# Fitting a helix to a DUF1579 domain-containing protein

This site mixes aromatic rings with charged side chains and exposed backbone groups. A binder must cover the nonpolar surface while offering partners to the polar groups that it takes out of water. The target is a DUF1579 domain-containing protein from Kordiimonadales, and the minibinder has 64 residues, with two helices joined by a loop.

Target sequence: MRTICLAPAIALFALSAPATAQSAYSCADTPGFHDFDFWLGNWSVTDRATGKHAGENRIEAIEAHCALVETWAGNGGSTGMSLNLYNPVTARWRQVWVSAGGYSIDIEGRLKDGAMVLEGSIFYYGQPAAIPFRGTWSAEADGSVRQYFQQYDAKTSTWNDWFDGRYERVKAVPQP

Starting binder: SRYDELMARAQRLMKQFQEALDAMKKSPGDGKDRAALRGQMQSMMQELQDLLRELQEAAARDGR

Co-folded model of the target and the binder:
């Protein structure tokens, strides 16, 4: 008589229900969330004022296209990040930039005539006041992007250039 | 006194401005690091001008 060890294999049914797109809001399917898509990618950035390479920038869609995140690596080892979001209730974009250099930028606006135009403030940590600040991103015909930032000088009543960057696409750059 | 407080703040601000100048000398010469230093120095100069105006007003009240 052969001893048959029948161990019952308990099959664990992992019930995977298909995700239904009909039960949730979709940022990816809403046109306004795509206004800034021309900035997505991996970029080599040149300072247009000097013609010198300034750093590398990566812009990625996150949270199922509800936001974009920027990760900046400057040539001198400086870094910064921004969160960029479209608010469909107000139809406005907002960027918050932070840097280990001890400053932040908080600007908002909209796509206007094919350019992203944001206005608000720069905050230098340790200084008592917000300074008016503005930025424009433009997609160029050659596939590059221009990022043009200015800071207001209340003493002269002028907008001074802060950074004027030329973005040229590269393949993905390894990040630490 | 108000004058002494303003003078102390002005002295700290001048030290901070010198520190920003020193950091500018060490900057790579391009990119957002130098942009931030230039913008910060602009802000410090505007604050210093405001402090000097307040010091003049405080000195007038105190007979200095």
């Amino acid at each position: 008589m052969r001893t048959i060890c029948l161990a019952p294999a308990i099959a664990l049914f992992a019930l995977s229900a298909p995700a239904t797109a009909q039960s949730a809001y979709s940022c990816a399917d809403t046109p306004g969330f795509h206004d800034f898509d021309f900035w997505l990618g991996n970029w080599s950035v040149t300072d247009r004022a000097t013609g010198k390479h300034a750093g590398e920038n990566r812009i990625e869609a996150i949270e199922a296209h509800c936001a974009l995140v920027e990760t900046w690596a400057g040539n001198g080892g400086s870094t910064g990040m921004s969160l960029n979001l479209y608010n469909p209730v107000t139809a406005r974009w907002r960027q918050v930039w932070v840097s280990a250099g001890g400053y932040s930028i908080d600007i908002e606006g909209r796509l206007k005539d094919g350019a992203m135009v944001l206005e608000g403030s720069i905050f230098y940590y340790g200084q008592p006041a917000a300074i008016p600040f503005r930025g424009t991103w433009s997609a160029e015909a050659d596939g590059s992007v221009r990022q043009y930032f200015q800071q207001y000088d209340a003493k002269t009543s002028t907008w001074n250039d802060w950074f004027d960057g030329r973005y040229e696409r590269v393949k993905a750059v390894p990040q630490p | 006194s108000r004058y002494d407080e303003l003078m102390a703040r002005a002295q700290r601000l001048m030290k901070q401005f010198q520190e920003a100048l020193d950091a500018m000398k060490k900057s790579p010469g391009d990119g957002k690091d130098r942009a931030a230093l230039r913008g910060q120095m602009q802000s410090m100069m505007q604050e210093l001008q405001d402090l000097l105006r307040e010091l003049q007003e405080a000195a007038a009240r105190d007979g200095r």

All structures and binding outcomes here are model predictions, so experiments might show something different. Mutations are always in the binder, and each step starts from the working design, the best one so far.

## The second helix

Does the A36R, S43A variant gain or lose affinity relative to the starting binder?

It gains predicted affinity and becomes the working design. R36 lies against target Y103, as alanine did, while A43 gives up serine's hydrogen bond to target Q127. Binder D30 moves from target K52 to G74 and S78, and binder K32 leaves target W97 and W162. Neither mutation can take the credit alone.

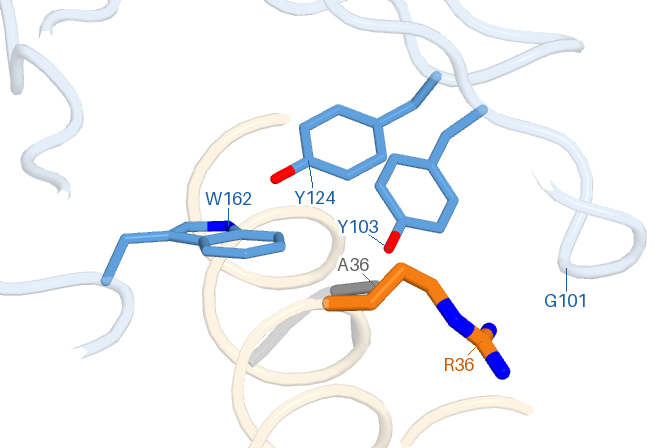
A36R near target G101, Y103, Y124 and W162, with the old side chain gray, the new one orange and target residues blue. The close-ups each come from a single predicted structure, whose polar contacts are dashed; the text counts only contacts that most of the models share.

Could Q16T, R38Y and Q49N boost binding?

No, they likely reduce it greatly. Before mutation, R38 hydrogen-bonds to the backbone of target W162, Q49 rests on target K155, and Q16, in the first helix, grazes target Q127. The variant cannot be placed reliably, so its contacts offer no explanation.

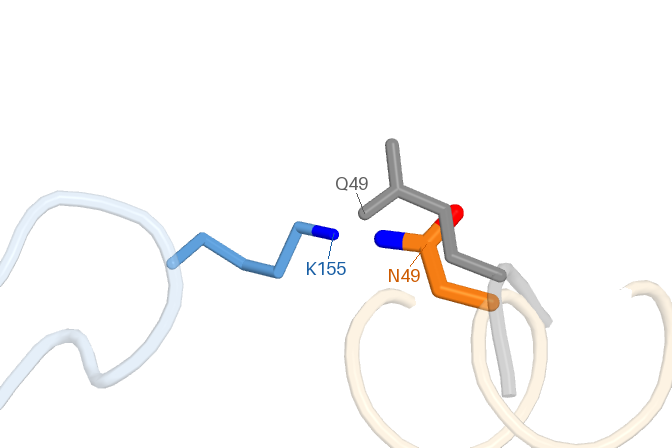
Q49N beside target K155.

What binding outcome is expected from A35F, M44L and E47L?

Binding is likely much impaired, and no dependable arrangement emerges. In the working design, A35 sits against target W162, M44 brushes target Q127, and E47 meets target P128. Phenylalanine may be too large for alanine's place, though its effect is not isolated.

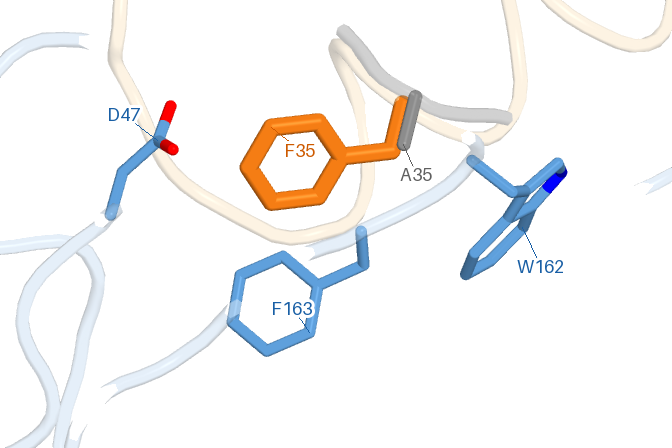
A35F with target D47, W162 and F163.

Would the G39M, Q40D, Q42E variant bind better or worse?

Far worse, by prediction. The binder shifts, and M39 meets target G101 instead of making glycine's backbone hydrogen bond to target Q151. Position 40 loses target Y124, and position 42 loses target Y152, D153 and N160. Adding a side chain at 39 plausibly prevents the helix from lying close.

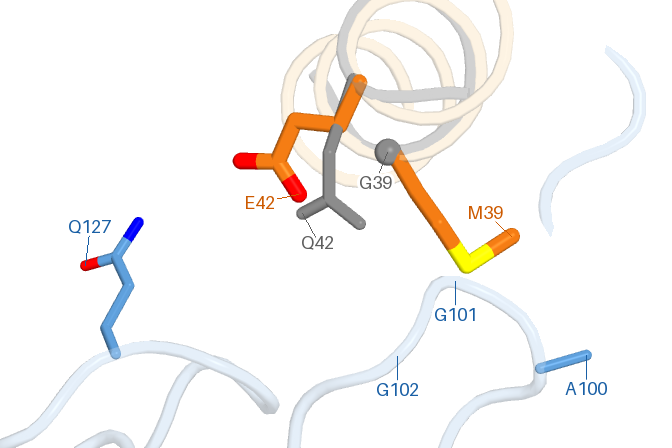
G39M and Q42E with target A100, G101, G102 and Q127.

## The loop and its flanking helices

Do P28T and D30F raise or lower affinity?

They lower predicted affinity. T28 loses proline's contact with target G76. F30 leans on target K52, abandoning aspartate's contacts with target G74 and G76 and its hydrogen bond to target S78, which a phenyl ring cannot reproduce. Binder D33 takes over the bond to that serine.

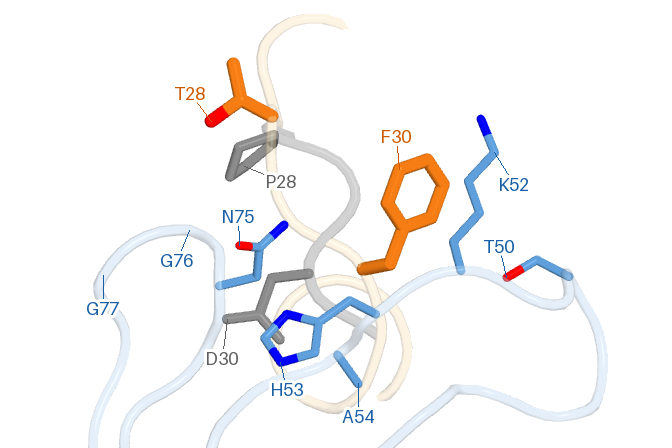
D30F and P28T near target K52, N75 and G76.

Could A35S, R36I and Q49F strengthen binding?

No, they likely weaken it sharply. S35 adds a hydrogen bond to target W162 and I36 touches target Y103 and W162, but F49 only skims target K155. Binder D30 loses target G74 and S78, and binder K32 loses its salt bridge to target E70. New local contacts need not improve the whole interface.

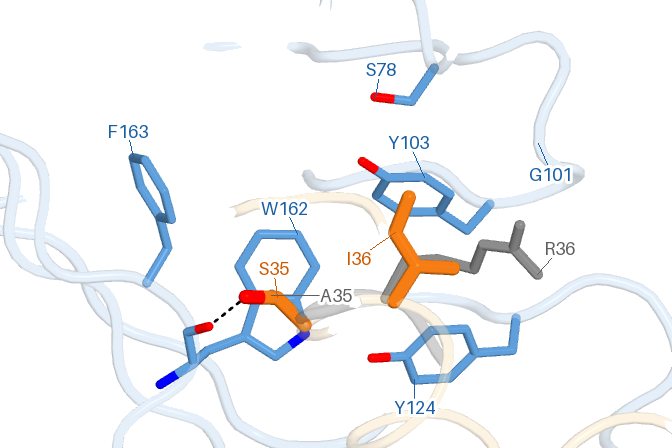
R36I and A35S with target Y103, W162 and F163.

What is the expected effect of Q16R, P28D and D30E?

Binding is likely comparable, and the working design stays. R16 gains a hydrogen bond to the backbone of target G126, D28 loses target G76, and E30 trades aspartate's contacts for glancing ones with target A54 and N75. The gain may offset the losses, or keeping an acid at 30 may suffice.

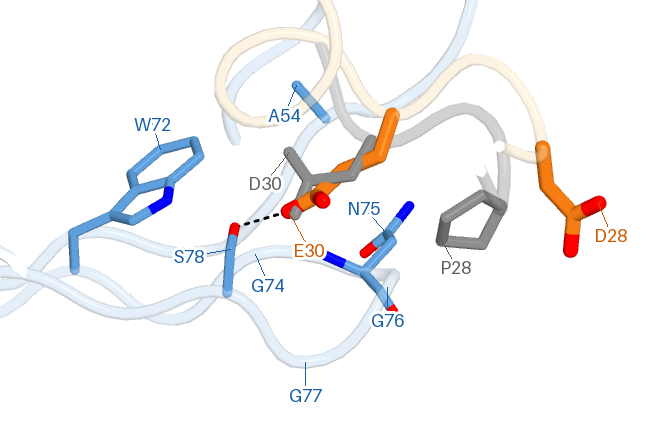
D30E and P28D near target A54, N75, G76 and S78.

Would G39L with Q42R bind better or worse than the working design?

Much worse in the model, with no trustworthy placement. Leucine may crowd the spot where G39 approaches target Q151, and arginine may not reproduce the hydrogen bonds from Q42 to target Y152 and N160.

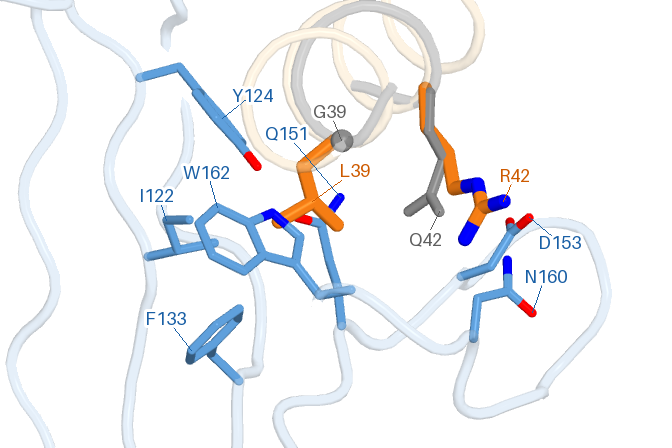
Q42R and G39L with target Q151, D153, N160 and W162.

Does the R36Q, E47K variant lose or gain affinity?

It loses computed affinity. Q36 keeps target Y103 and adds target Y124, but K47 leaves target P128, and binder D30 loses target G74 and S78. Changes in the helix thus seem able to unsettle the loop.

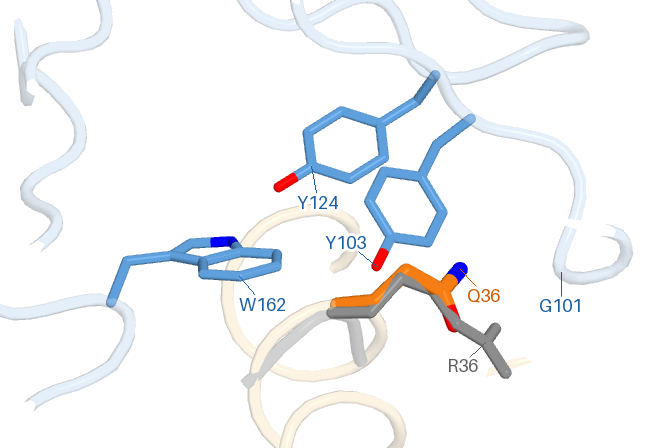
R36Q among target G101, Y103, Y124 and W162.

Could G39D and Q46L tighten binding?

No, they likely loosen it greatly, and the binder's position becomes uncertain. Q46 only grazes target A154 and K155 in the working design, whereas the G39 backbone bonds to target Q151. Forcing a charge into glycine's place is therefore the likelier cause, though unproven.

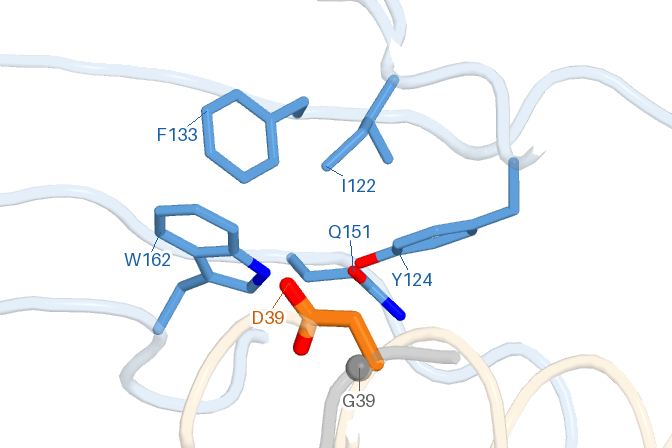
G39D near target Y124, F133, Q151 and W162.

What should L13Q and G29D do to binding?

They likely improve it, and both join the working design. Where leucine merely brushed target Q127, the Q13 amide hydrogen-bonds to it, as binder Q16 now does. D29 replaces a faint contact with target H53 with a salt bridge to target K52 and a backbone hydrogen bond to target N75. Binder K32 regains target W97 and W162 while losing its salt bridge to target E70, suggesting that this bridge is dispensable.

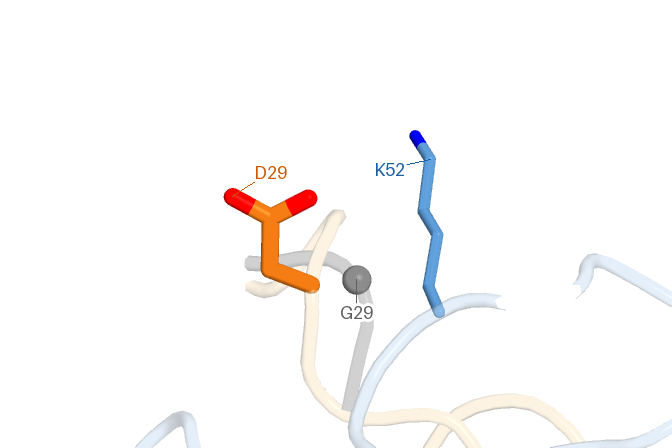
G29D beside target K52.

Would the D30L, A35V variant bind better or worse?

It is predicted to bind far worse, and no reliable complex results. Leucine lacks the carboxylate that suits D30 to hydrogen bonding along target G76, G77 and S78. Branched valine may also fit poorly where A35 nestles against target W162 and F163.

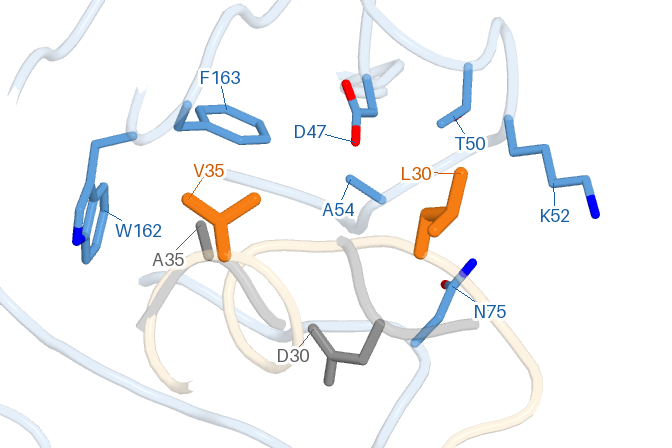
D30L and A35V with target K52, N75, W162 and F163.

Is affinity gained or lost with D30Y and R36A?

Modelled affinity is lost. Y30 leaves the target's G74 to S78 stretch for target D47, T50 and K52, while binder D33 bonds to the vacated stretch. A36 keeps target Y103 but lacks arginine's reach to target W162. Binder K32 and A35 also lose some aromatic contact, which may contribute.

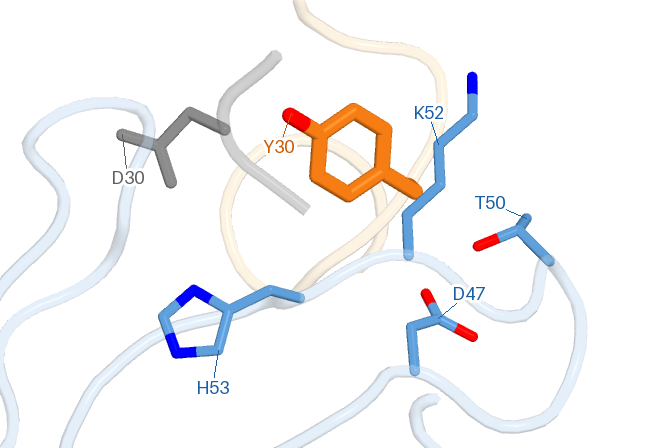
D30Y with target D47, T50, K52 and H53.

## Along the second helix

Could Q40L, M44I and Q46N enhance binding?

Yes, they likely do, and all are carried forward. L40 keeps target Y124 and adds target Q127, plausibly offering the ring a better nonpolar partner. I44 remains marginal. The shorter amide of N46 hydrogen-bonds to target D153 and rests against target K155, which now forms a salt bridge with binder D50. The individual contributions are not separated.

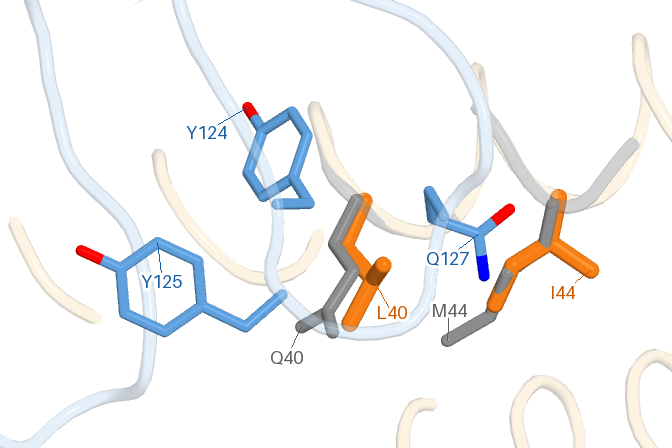
Q40L and M44I with target Y124, Y125 and Q127.

What outcome is expected for A35S with G39Q?

Binding is likely severely impaired. Q39 reaches target Q151, D161 and W162, and S35 bonds to the backbone of target W162. However, the original backbone hydrogen bonds of binder 35 and 39 disappear, as does the bond from R38 to target W162. The larger side chains may prop the helix away.

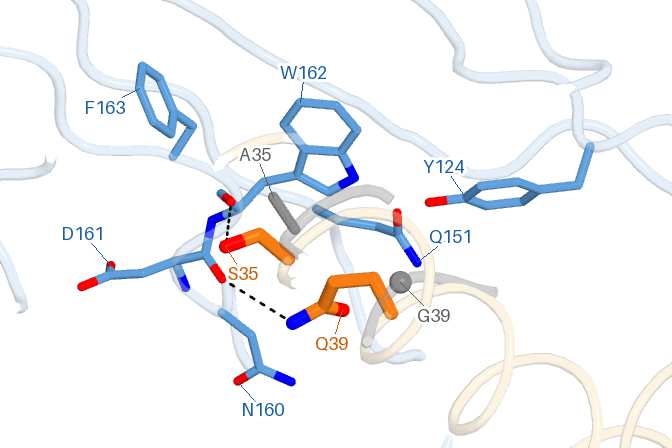
G39Q and A35S near target Q151, D161, W162 and F163.

Would I44L with N46R bind better or worse?

Worse, according to the prediction. L44 settles against target Q127, but binder L40 loses that contact. R46 gives up target D153 and only grazes target A154, and the salt bridge from binder D50 to target K155 breaks. A long positive side chain may be unwelcome beside that lysine.

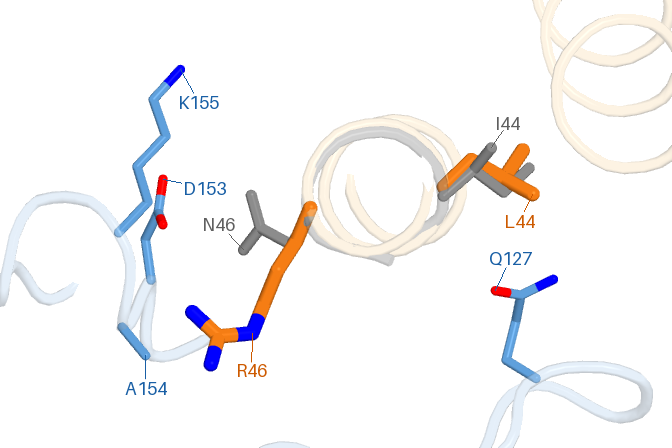
N46R and I44L with target Q127, D153, A154 and K155.

## The whole interface

The best design carries L13Q, G29D, A36R, Q40L, S43A, M44I and Q46N. It is predicted to bind far better than the start, with a confidently modelled interface.

Final binder: SRYDELMARAQRQMKQFQEALDAMKKSPDDGKDRARLRGLMQAIMNELQDLLRELQEAAARDGR

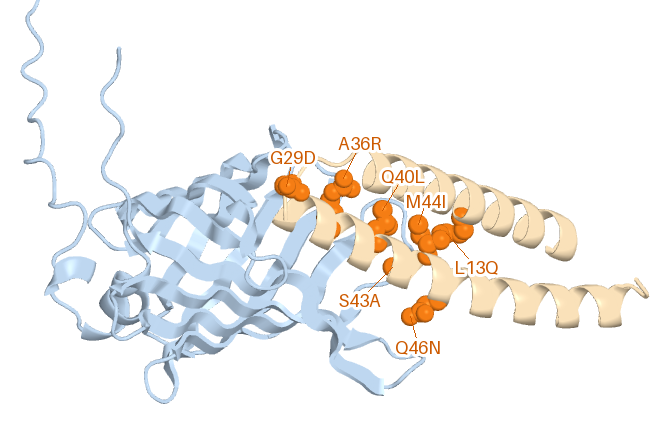
The final complex, with the target pale blue, the binder pale orange and side chains that differ from the start as orange spheres.

The predictions favor a second helix with small residues at its closest approaches: alanine at 35 against target W162 and F163, and glycine at 39 against target Q151. Every variant enlarging either fares far worse, although each includes other mutations. Around them, the favored design lays K32 across the target's aromatic rings, R36 on target Y103 and nonpolar L40 on target Y124, while R38 and Q42 hydrogen-bond to the target backbone.

At the edges, the predictions favor matched polar groups: glutamines at 13 and 16 for target Q127, aspartate at 29 for target K52, aspartate at 30 for target G76 and S78, a short amide at 46 for target D153, and an acid at 50 for target K155. They argue against bulk at 35 or 39, hydrophobic or aromatic residues at 30 and, more tentatively, positive charge at 46 or 47.